Mutating a minibinder against an antibiotic biosynthesis monooxygenase

The target is an antibiotic biosynthesis monooxygenase from a Planctomycetota bacterium, or possibly one domain of it.

Target sequence: MRIIIAEMKAAPGKRAQLIDLLNGMLEPSRMEPGCISYRYFFSSEDPDLVHFYEQWQNQAAIDEHFASDHFRDLGVRIPDLIISGPDIRIYDAAPVEPAIS

Starting binder sequence: GEEEAEEEERRRKKRRVRRYLEDLADRLREVIDENPDDPDADELEDGLEVVEVLLKGLDKPNFNSDFFLYIFNRYYLKRVMRALRRIEARR

Backbone model:
Amino acid sequence: MRIIIAEMKAAPGKRAQLIDLLNGMLEPSRMEPGCISYRYFFSSEDPDLVHFYEQWQNQAAIDEHFASDHFRDLGVRIPDLIISGPDIRIYDAAPVEPAIS
Amino acid sequence: GEEEAEEEERRRKKRRVRRYLEDLADRLREVIDENPDDPDADELEDGLEVVEVLLKGLDKPNFNSDFFLYIFNRYYLKRVMRALRRIEARR
Repeated sequence: MRIIIAEMKAAPGKRAQLIDLLNGMLEPSRMEPGCISYRYFFSSEDPDLVHFYEQWQNQAAIDEHFASDHFRDLGVRIPDLIISGPDIRIYDAAPVEPAIS
Repeated sequence: GEEEAEEEERRRKKRRVRRYLEDLADRLREVIDENPDDPDADELEDGLEVVEVLLKGLDKPNFNSDFFLYIFNRYYLKRVMRALRRIEARR
């Protein structure tokens, strides 16, 4: 399983427009066969700071997401809406059992 | 000292990348304009959109141009170059 954590900061006055753009990503991304989960959060300490948390089945799923029309449309529009980022971190991860024995 | 040298190298690299992307964008626009009904022109248009994101991002402080360069190189470059060659072979 792959985890993507993406961080970006809305430009001054652009938070509402960024929300509209990111909301448009939700359903198309979740409908991708390899998408396990896809959602974003705002920081409680900085209302303009956004973190995406995404779970993808494998690298092939990420490849399809990054090559998708909806991801490209996001890329076209975000330079005008953010002042920093996106900072992208990708992890190869698996659930681990709690230390219970 | 070393900070100034690293900053100058970063600026030099950014200028090389910009020139490459500008030349590529000009080539893609020319081929698209000359072949508007070619079935491979859509592939060039998709790639051109990403090149334009990169060019816009190079002028923005703290925009992650390296990530979008990775996106272009990994997911678009081969498709774009193949489409260019196929269109040129049909001219």

All structures and effects on binding described here are computed, not measured.

The first mutant carries p.Glu43Asp in the binder's second helix and p.Leu69Phe in its third. Neither original residue keeps a steady contact with the target. With both mutations made, binding would probably improve, and this mutant becomes the template. The new side chains also stay off the target, although binder Glu49 is no longer close to the like charge of target Asp73. Any benefit is presumably indirect and cannot be assigned to either mutation.

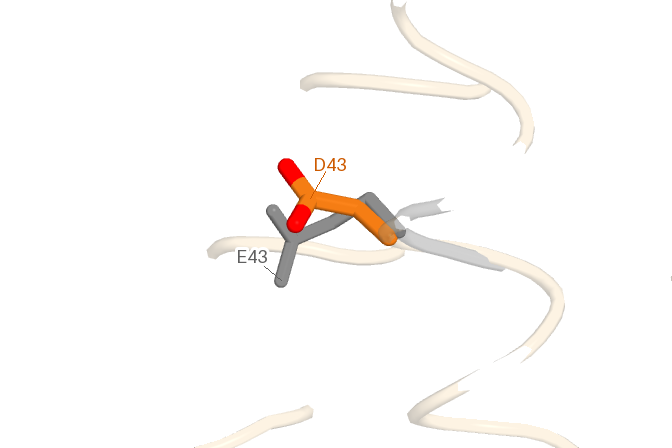
Close-up of p.Glu43Asp, with the old side chain gray and the new one orange; target residues, blue in these views, are too distant to appear here. In every panel, a dashed line is a polar contact in that particular model; the discussion ignores those that don't recur across predictions.

Next come p.Lys56Val, p.Asn62Phe and p.Phe68Val. Lys56, in the second helix, lies against target Pro79 and forms a salt bridge with Asp80. Asn62, in the following loop, touches target Ser84 and shares a backbone hydrogen bond with Gly85, while Phe68, in the third helix, covers target Gly75, Ile78 and Pro86. This variant shows far poorer predicted binding, and the template stays. Both valines lose steady contact, and Phe62 shifts to target Ile83 without the backbone bond. Losing a charge pair, a backbone link and an aromatic surface together could well explain it.

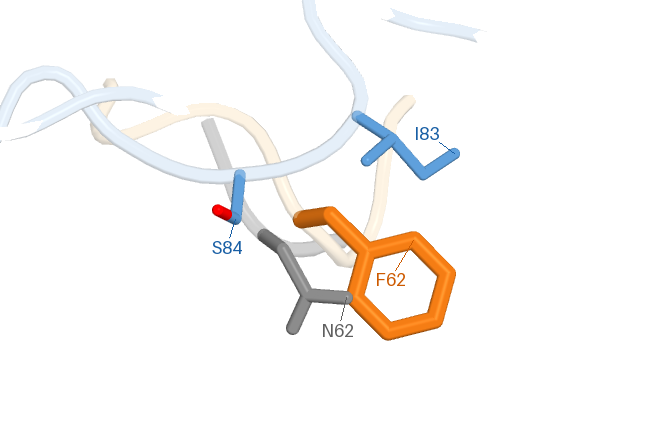
Close-up of p.Asn62Phe with target Ile83 and Ser84.

Another mutant combines p.Leu24Ile, p.Asp46Asn and p.Phe63Tyr. Leu24 is off the interface in the first helix. Asp46, in the second, pairs with target Arg72 but sits near target Asp69, and the loop residue Phe63 rests on target Ile78, Pro79 and Ile82. The set is likely beneficial for binding, and all three enter the template. Ile24 remains off the target, Asn46 still touches Arg72, and Tyr63 keeps Pro79 and Ile82. Binder Lys60 gains a hydrogen bond to the backbone of target Ile82, while Glu49 loses its salt bridge to Arg72. Relief of repulsion near Asp69 may contribute, and those salt bridges to Arg72 appear dispensable.

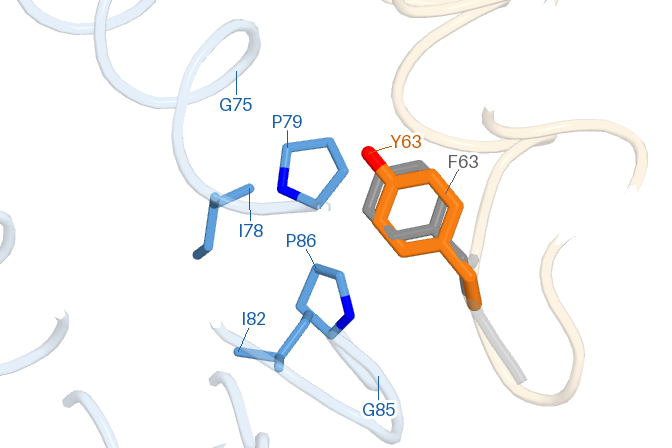
Close-up of p.Phe63Tyr with target Ile78, Pro79, Ile82 and Pro86.

The mutations p.Lys60Met and p.Tyr75Trp alter the loop and third helix. Lys60 touches target Pro79 and hydrogen bonds to the backbone there and at Ile82. Tyr75 lies across target Asp63, Phe66 and Ala67, hydrogen bonding to the aspartate. If both were made, binding would probably be compromised, so neither is kept. Met60 and Trp75 retain the packing but none of those hydrogen bonds, which suggests that the lysine amine, the tyrosine hydroxyl or both matter.

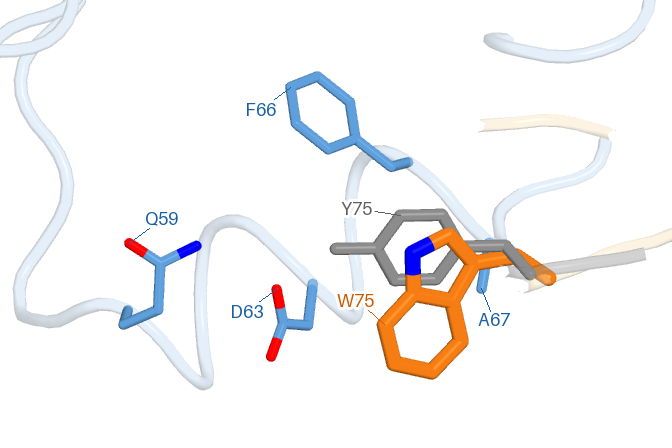
Close-up of p.Tyr75Trp with target Asp63, Phe66 and Ala67.

Of p.Glu4Ala, p.Ile71Val and p.Glu88Leu, only the middle one changes a contact residue: Ile71, in the third helix, sits against target Phe66 and Phe71. The variant shows much poorer predicted binding and is dropped. Val71 reaches only Phe71, and binder Lys60 loses its bonds to the target backbone. One missing methyl group may loosen the fit against the two rings, though Ala4 and Leu88, still off the target, could act indirectly.

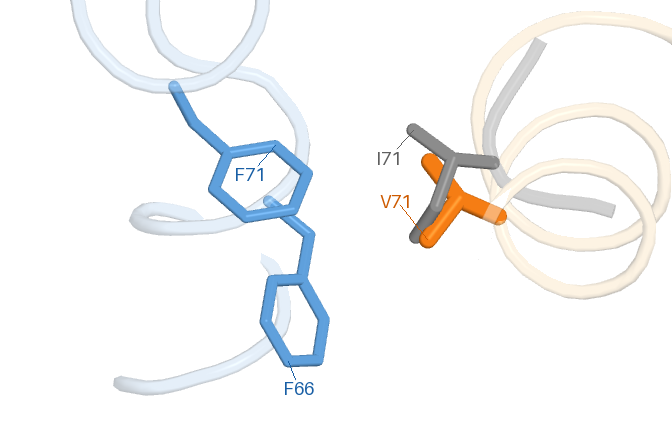
Close-up of p.Ile71Val with target Phe66 and Phe71.

In the third helix, p.Phe69Leu restores an original residue off the interface, while p.Tyr76Gln replaces a ring that touches target Ala67 and Arg72 and hydrogen bonds to the backbone of Phe66 and Arg72. Relative to the template, the pair is likely very detrimental and is not retained. Gln76 keeps similar neighbors, bonding to the backbone of target Phe66 and Ser68, and Leu69 makes no steady contact. The cost may come from losing either aromatic ring; the contacts do not settle it.

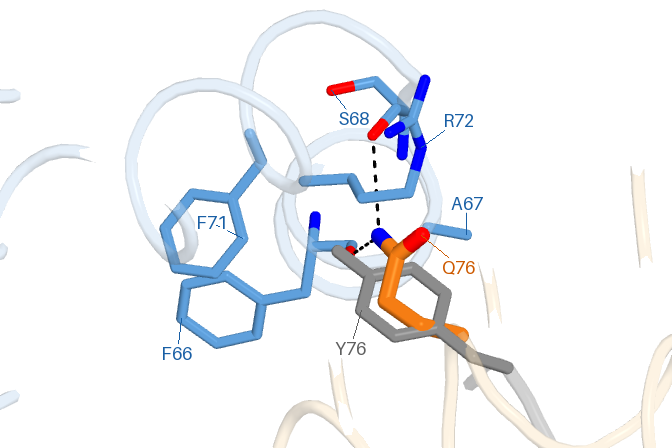
Close-up of p.Tyr76Gln with target Phe66, Ala67, Ser68 and Arg72.

The same helix receives p.Phe67Tyr and p.Arg79Ile. Phe67 nestles among target Phe66, Phe71 and Ile88, and Arg79 only grazes target Asp69. With these mutations, binding would probably be severely compromised, and the template stands. Tyr67 keeps the same partners and Ile79 has none, while binder Lys60 loses its bonds to the target backbone. A hydroxyl may be costly in such nonpolar surroundings, although the lost positive charge could also count.

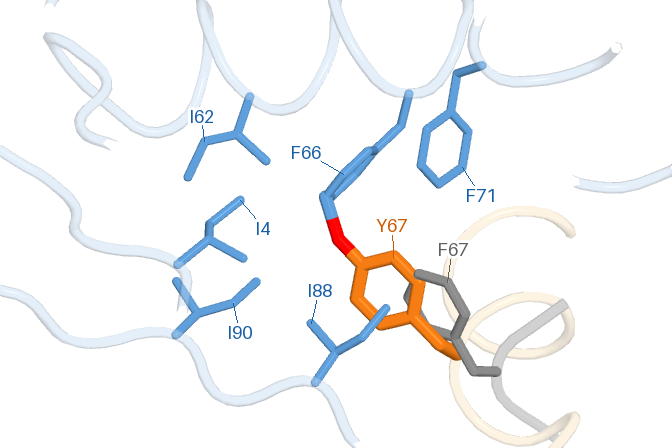
Close-up of p.Phe67Tyr with target Ile4, Phe66, Phe71 and Ile88.

With p.Phe67Leu and p.Tyr75Asn, the mutations fall on two rings that both touch target Phe66, the second also bonding to target Asp63. This variant shows poorer predicted binding and is set aside. Leu67 meets target Pro86 and Ile88 but neither phenylalanine, and Asn75 touches only target Ala67. Both side chains seem too short to do the work of the rings.

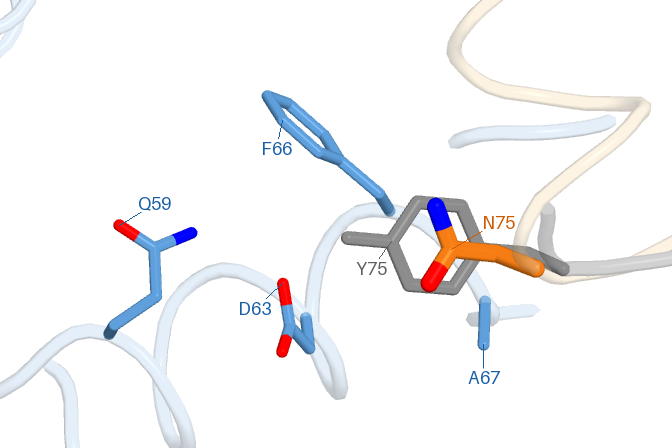
Close-up of p.Tyr75Asn with target Asp63, Phe66 and Ala67.

Then p.Glu49Pro joins p.Phe68Val. Glu49, in the second helix, leans on target Val76, and Phe68 now spans target Phe71, Gly75, Ile78 and Pro86. Together they are likely highly detrimental to binding, and neither is carried forward. Pro49 merely brushes Val76, and Val68 again has no steady partner. Valine probably cannot fill the ring's space, and proline, lacking an amide hydrogen, may also disturb the helix.

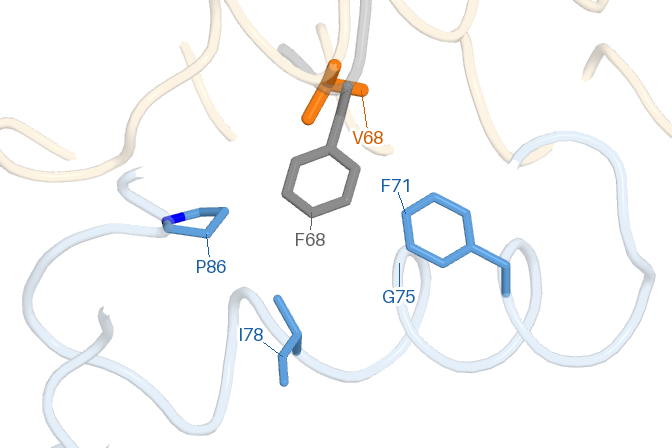
Close-up of p.Phe68Val with target Phe71, Gly75, Ile78 and Pro86.

The pair p.Arg27Phe and p.Phe69Leu changes residues in the first and third helices that have no steady target contact. If these were made, binding would probably suffer greatly, so the template is unchanged. Neither replacement reaches the target, but binder Phe68 loses target Ile78. Direct contacts explain little here. Since both mutants restoring Leu69 fare badly, Phe69 may support the binding surface from within, though it is never changed alone.

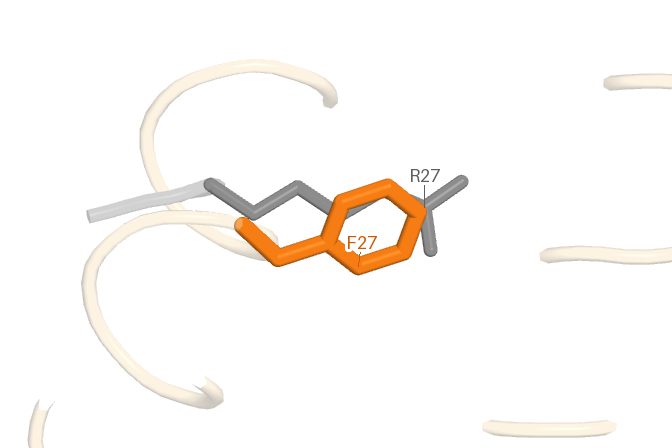
Close-up of p.Arg27Phe, with no target residue near enough to be drawn.

A triple mutant brings p.Tyr63Phe, p.Ile71Lys and p.Tyr76Arg. Tyr63 touches target Pro79 and Ile82, Ile71 meets target Phe66 and Phe71, and Tyr76 lies against target Ala67 and Arg72. It shows far poorer predicted binding and is discarded. No reliable bound arrangement emerges, so new contacts cannot be read. Plausibly, Lys71 forces a charge against aromatic rings and Arg76 is repelled by target Arg72.

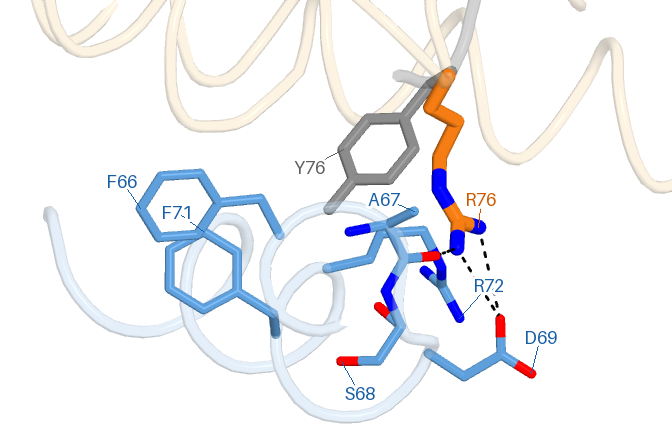
Close-up of p.Tyr76Arg with target Phe66, Ala67, Asp69 and Arg72.

The mutations p.Asn62Val and p.Tyr75Thr replace the loop residue beside target Ser84 and Gly85 and the ring bonded to target Asp63. They are likely strongly detrimental relative to the template and go no further. Val62 keeps the backbone bond to Gly85 but trades Ser84 for Ile83, and binder Lys60 loses its backbone bonds. Thr75 reaches only target Ala67. Like tryptophan and asparagine, it misses the bond to Asp63, suggesting that tyrosine's particular reach matters.

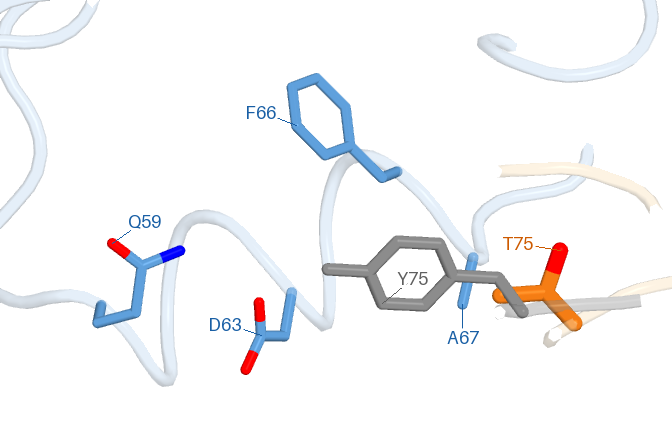
Close-up of p.Tyr75Thr with target Asp63, Phe66 and Ala67.

For p.Tyr63Arg and p.Phe67Ile, the original rings contact target Pro79 and Ile82, and target Phe66, Phe71 and Ile88, respectively. With both replaced, binding would probably be greatly weakened, and the template remains. Arg63 finds no steady partner, and Ile67 keeps only Ile88. The likely cause is lost nonpolar packing at both sites.

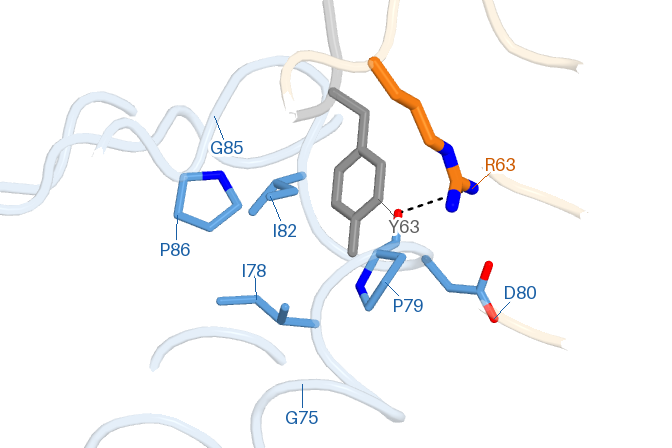
Close-up of p.Tyr63Arg with target Ile78, Pro79, Asp80 and Ile82.

The combination of p.Asn62Phe, p.Phe67Ile and p.Ile71Lys alters the loop residue bonded to target Gly85 and two neighbors of target Phe66 and Phe71. This variant shows much poorer predicted binding and is not kept. As with the earlier Lys71 mutant, its placement on the target is too uncertain to interpret. A charge at the hydrophobic patch is again a suspect, but the other two mutations also occur in poor mutants without it.

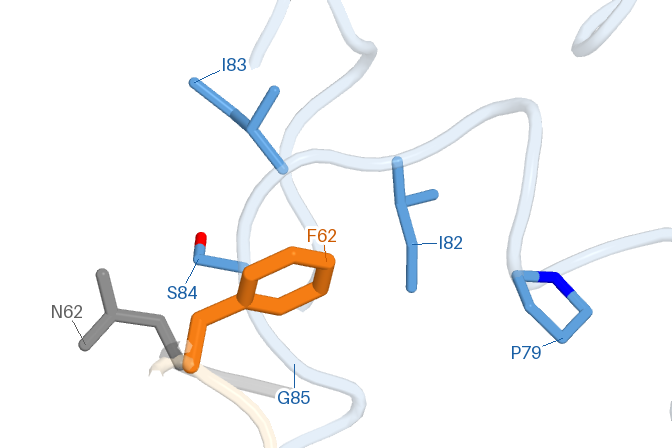
Close-up of p.Asn62Phe, laid onto the earlier design's pose, with target Ile82, Ile83, Ser84 and Gly85.

Next, p.Asn62His accompanies p.Phe67Tyr, changing the contact with target Ser84 and Gly85 and the ring among target Phe66, Phe71 and Ile88. The pair is likely very detrimental to binding, so the template holds. His62 moves to target Ile83 and loses the backbone bond, and Tyr67 this time touches only Ile88. Bulkier or branched residues may distort the loop at position 62, and the hydroxyl at 67 may again be unwelcome.

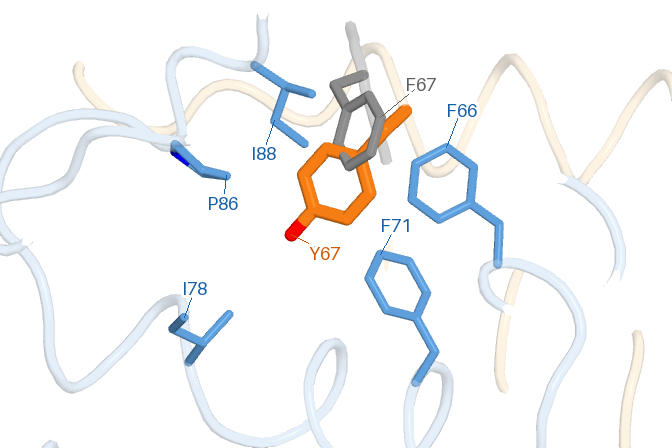
Close-up of p.Phe67Tyr with target Phe66, Phe71 and Ile88.

Both p.Tyr63Trp and p.Phe68Tyr enlarge an aromatic side chain. Tyr63 rests on target Pro79 and Ile82, and Phe68 on target Phe71, Gly75, Ile78 and Pro86. If both were made, binding would probably be badly compromised, and they are left behind. Trp63 spreads onto target Ile78, Gly85 and Pro86 as well, while Tyr68 loses Phe71 and Ile78. The larger rings may compete for the same space, so broader contact at one position need not mean a better fit.

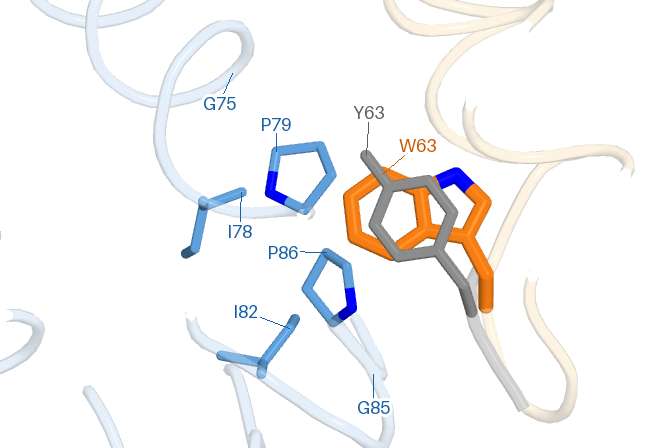
Close-up of p.Tyr63Trp with target Ile78, Pro79, Ile82, Gly85 and Pro86.

In the second helix, p.Val53Ala is paired with p.Lys56Arg. Val53 touches target Val76 and Pro79, while Lys56 has no steady contact in this template. The variant shows better predicted binding and becomes the new template. Ala53 keeps Val76, and Arg56 hydrogen bonds to the backbone of that residue and forms a salt bridge with target Asp80. Binder Tyr63 also gains target Ile78. Arginine's broad guanidinium group suits this double role, and alanine may give it room, though their contributions are not separated.

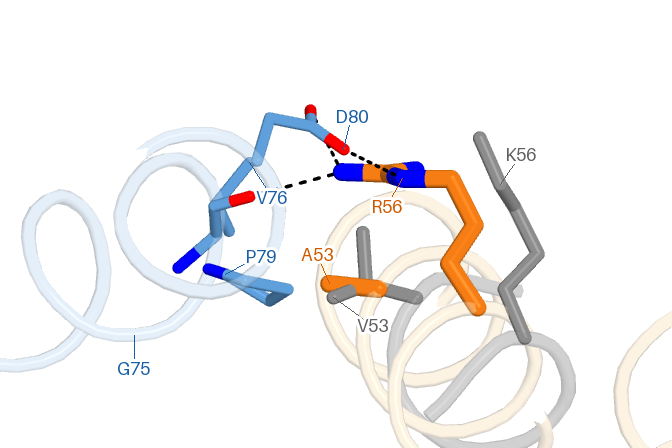
Close-up of p.Val53Ala and p.Lys56Arg with target Gly75, Val76, Pro79 and Asp80.

The mutations p.Phe67Leu and p.Tyr76Asn replace the ring among target Phe66, Phe71 and Ile88 and the tyrosine bonded to the backbone of target Phe66 and Arg72. Against the new template they are likely highly detrimental, and neither is adopted. Leu67 retains only Ile88, and Asn76 just skims its neighbors, without the hydrogen bonds. Lost reach and aromatic surface are the probable reasons.

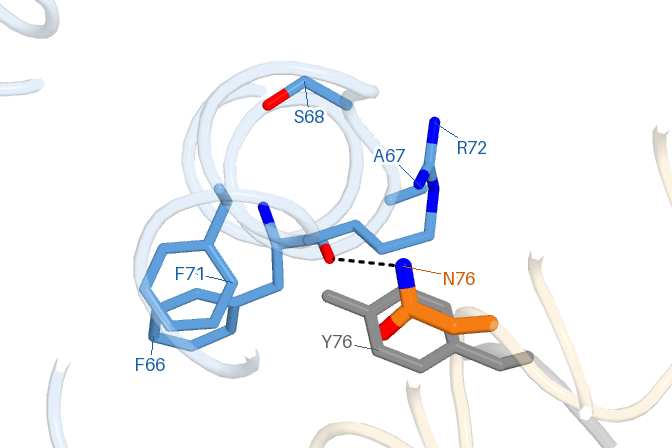
Close-up of p.Tyr76Asn with target Phe66, Ala67, Ser68 and Arg72.

The best design therefore carries p.Leu24Ile, p.Glu43Asp, p.Asp46Asn, p.Val53Ala, p.Lys56Arg, p.Phe63Tyr and p.Leu69Phe. It is predicted to bind far better than the starting binder, with a confidently modelled interface.

Final binder sequence: GEEEAEEEERRRKKRRVRRYLEDIADRLREVIDENPDDPDADDLENGLEVVEALLRGLDKPNYNSDFFFYIFNRYYLKRVMRALRRIEARR

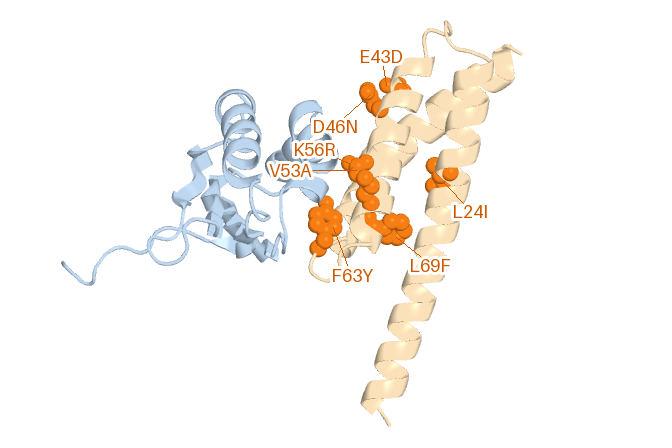
The whole final complex, with the target pale blue, the binder pale orange and the side chains that differ from the start as orange spheres.

The predictions favor a binder that covers the target's nonpolar surface with closely fitted side chains: Phe67 and Ile71 against target Phe66 and Phe71, Phe68 over target Gly75, Ile78 and Pro86, and Tyr63 on target Pro79 and Ile82. Around these, they favor binder Tyr75 bonding to target Asp63, Tyr76 and Lys60 bonding to the target backbone, and a loop whose Asn62 and Asn64 pair with the backbone of target Gly85. Along the second helix, they favor neutral Asn46 beside target Arg72 and a small Ala53 with Arg56 reaching target Asp80. Phe69 seems worth keeping despite lying off the interface.

Because mutations always come in groups, these preferences are inferences. The predictions argue against shrinking the central hydrophobic residues, adding hydroxyls at binder positions 67 and 68, putting a charge at 63 or 71, placing bulky or branched residues at 62, and replacing the tyrosines at 75 and 76.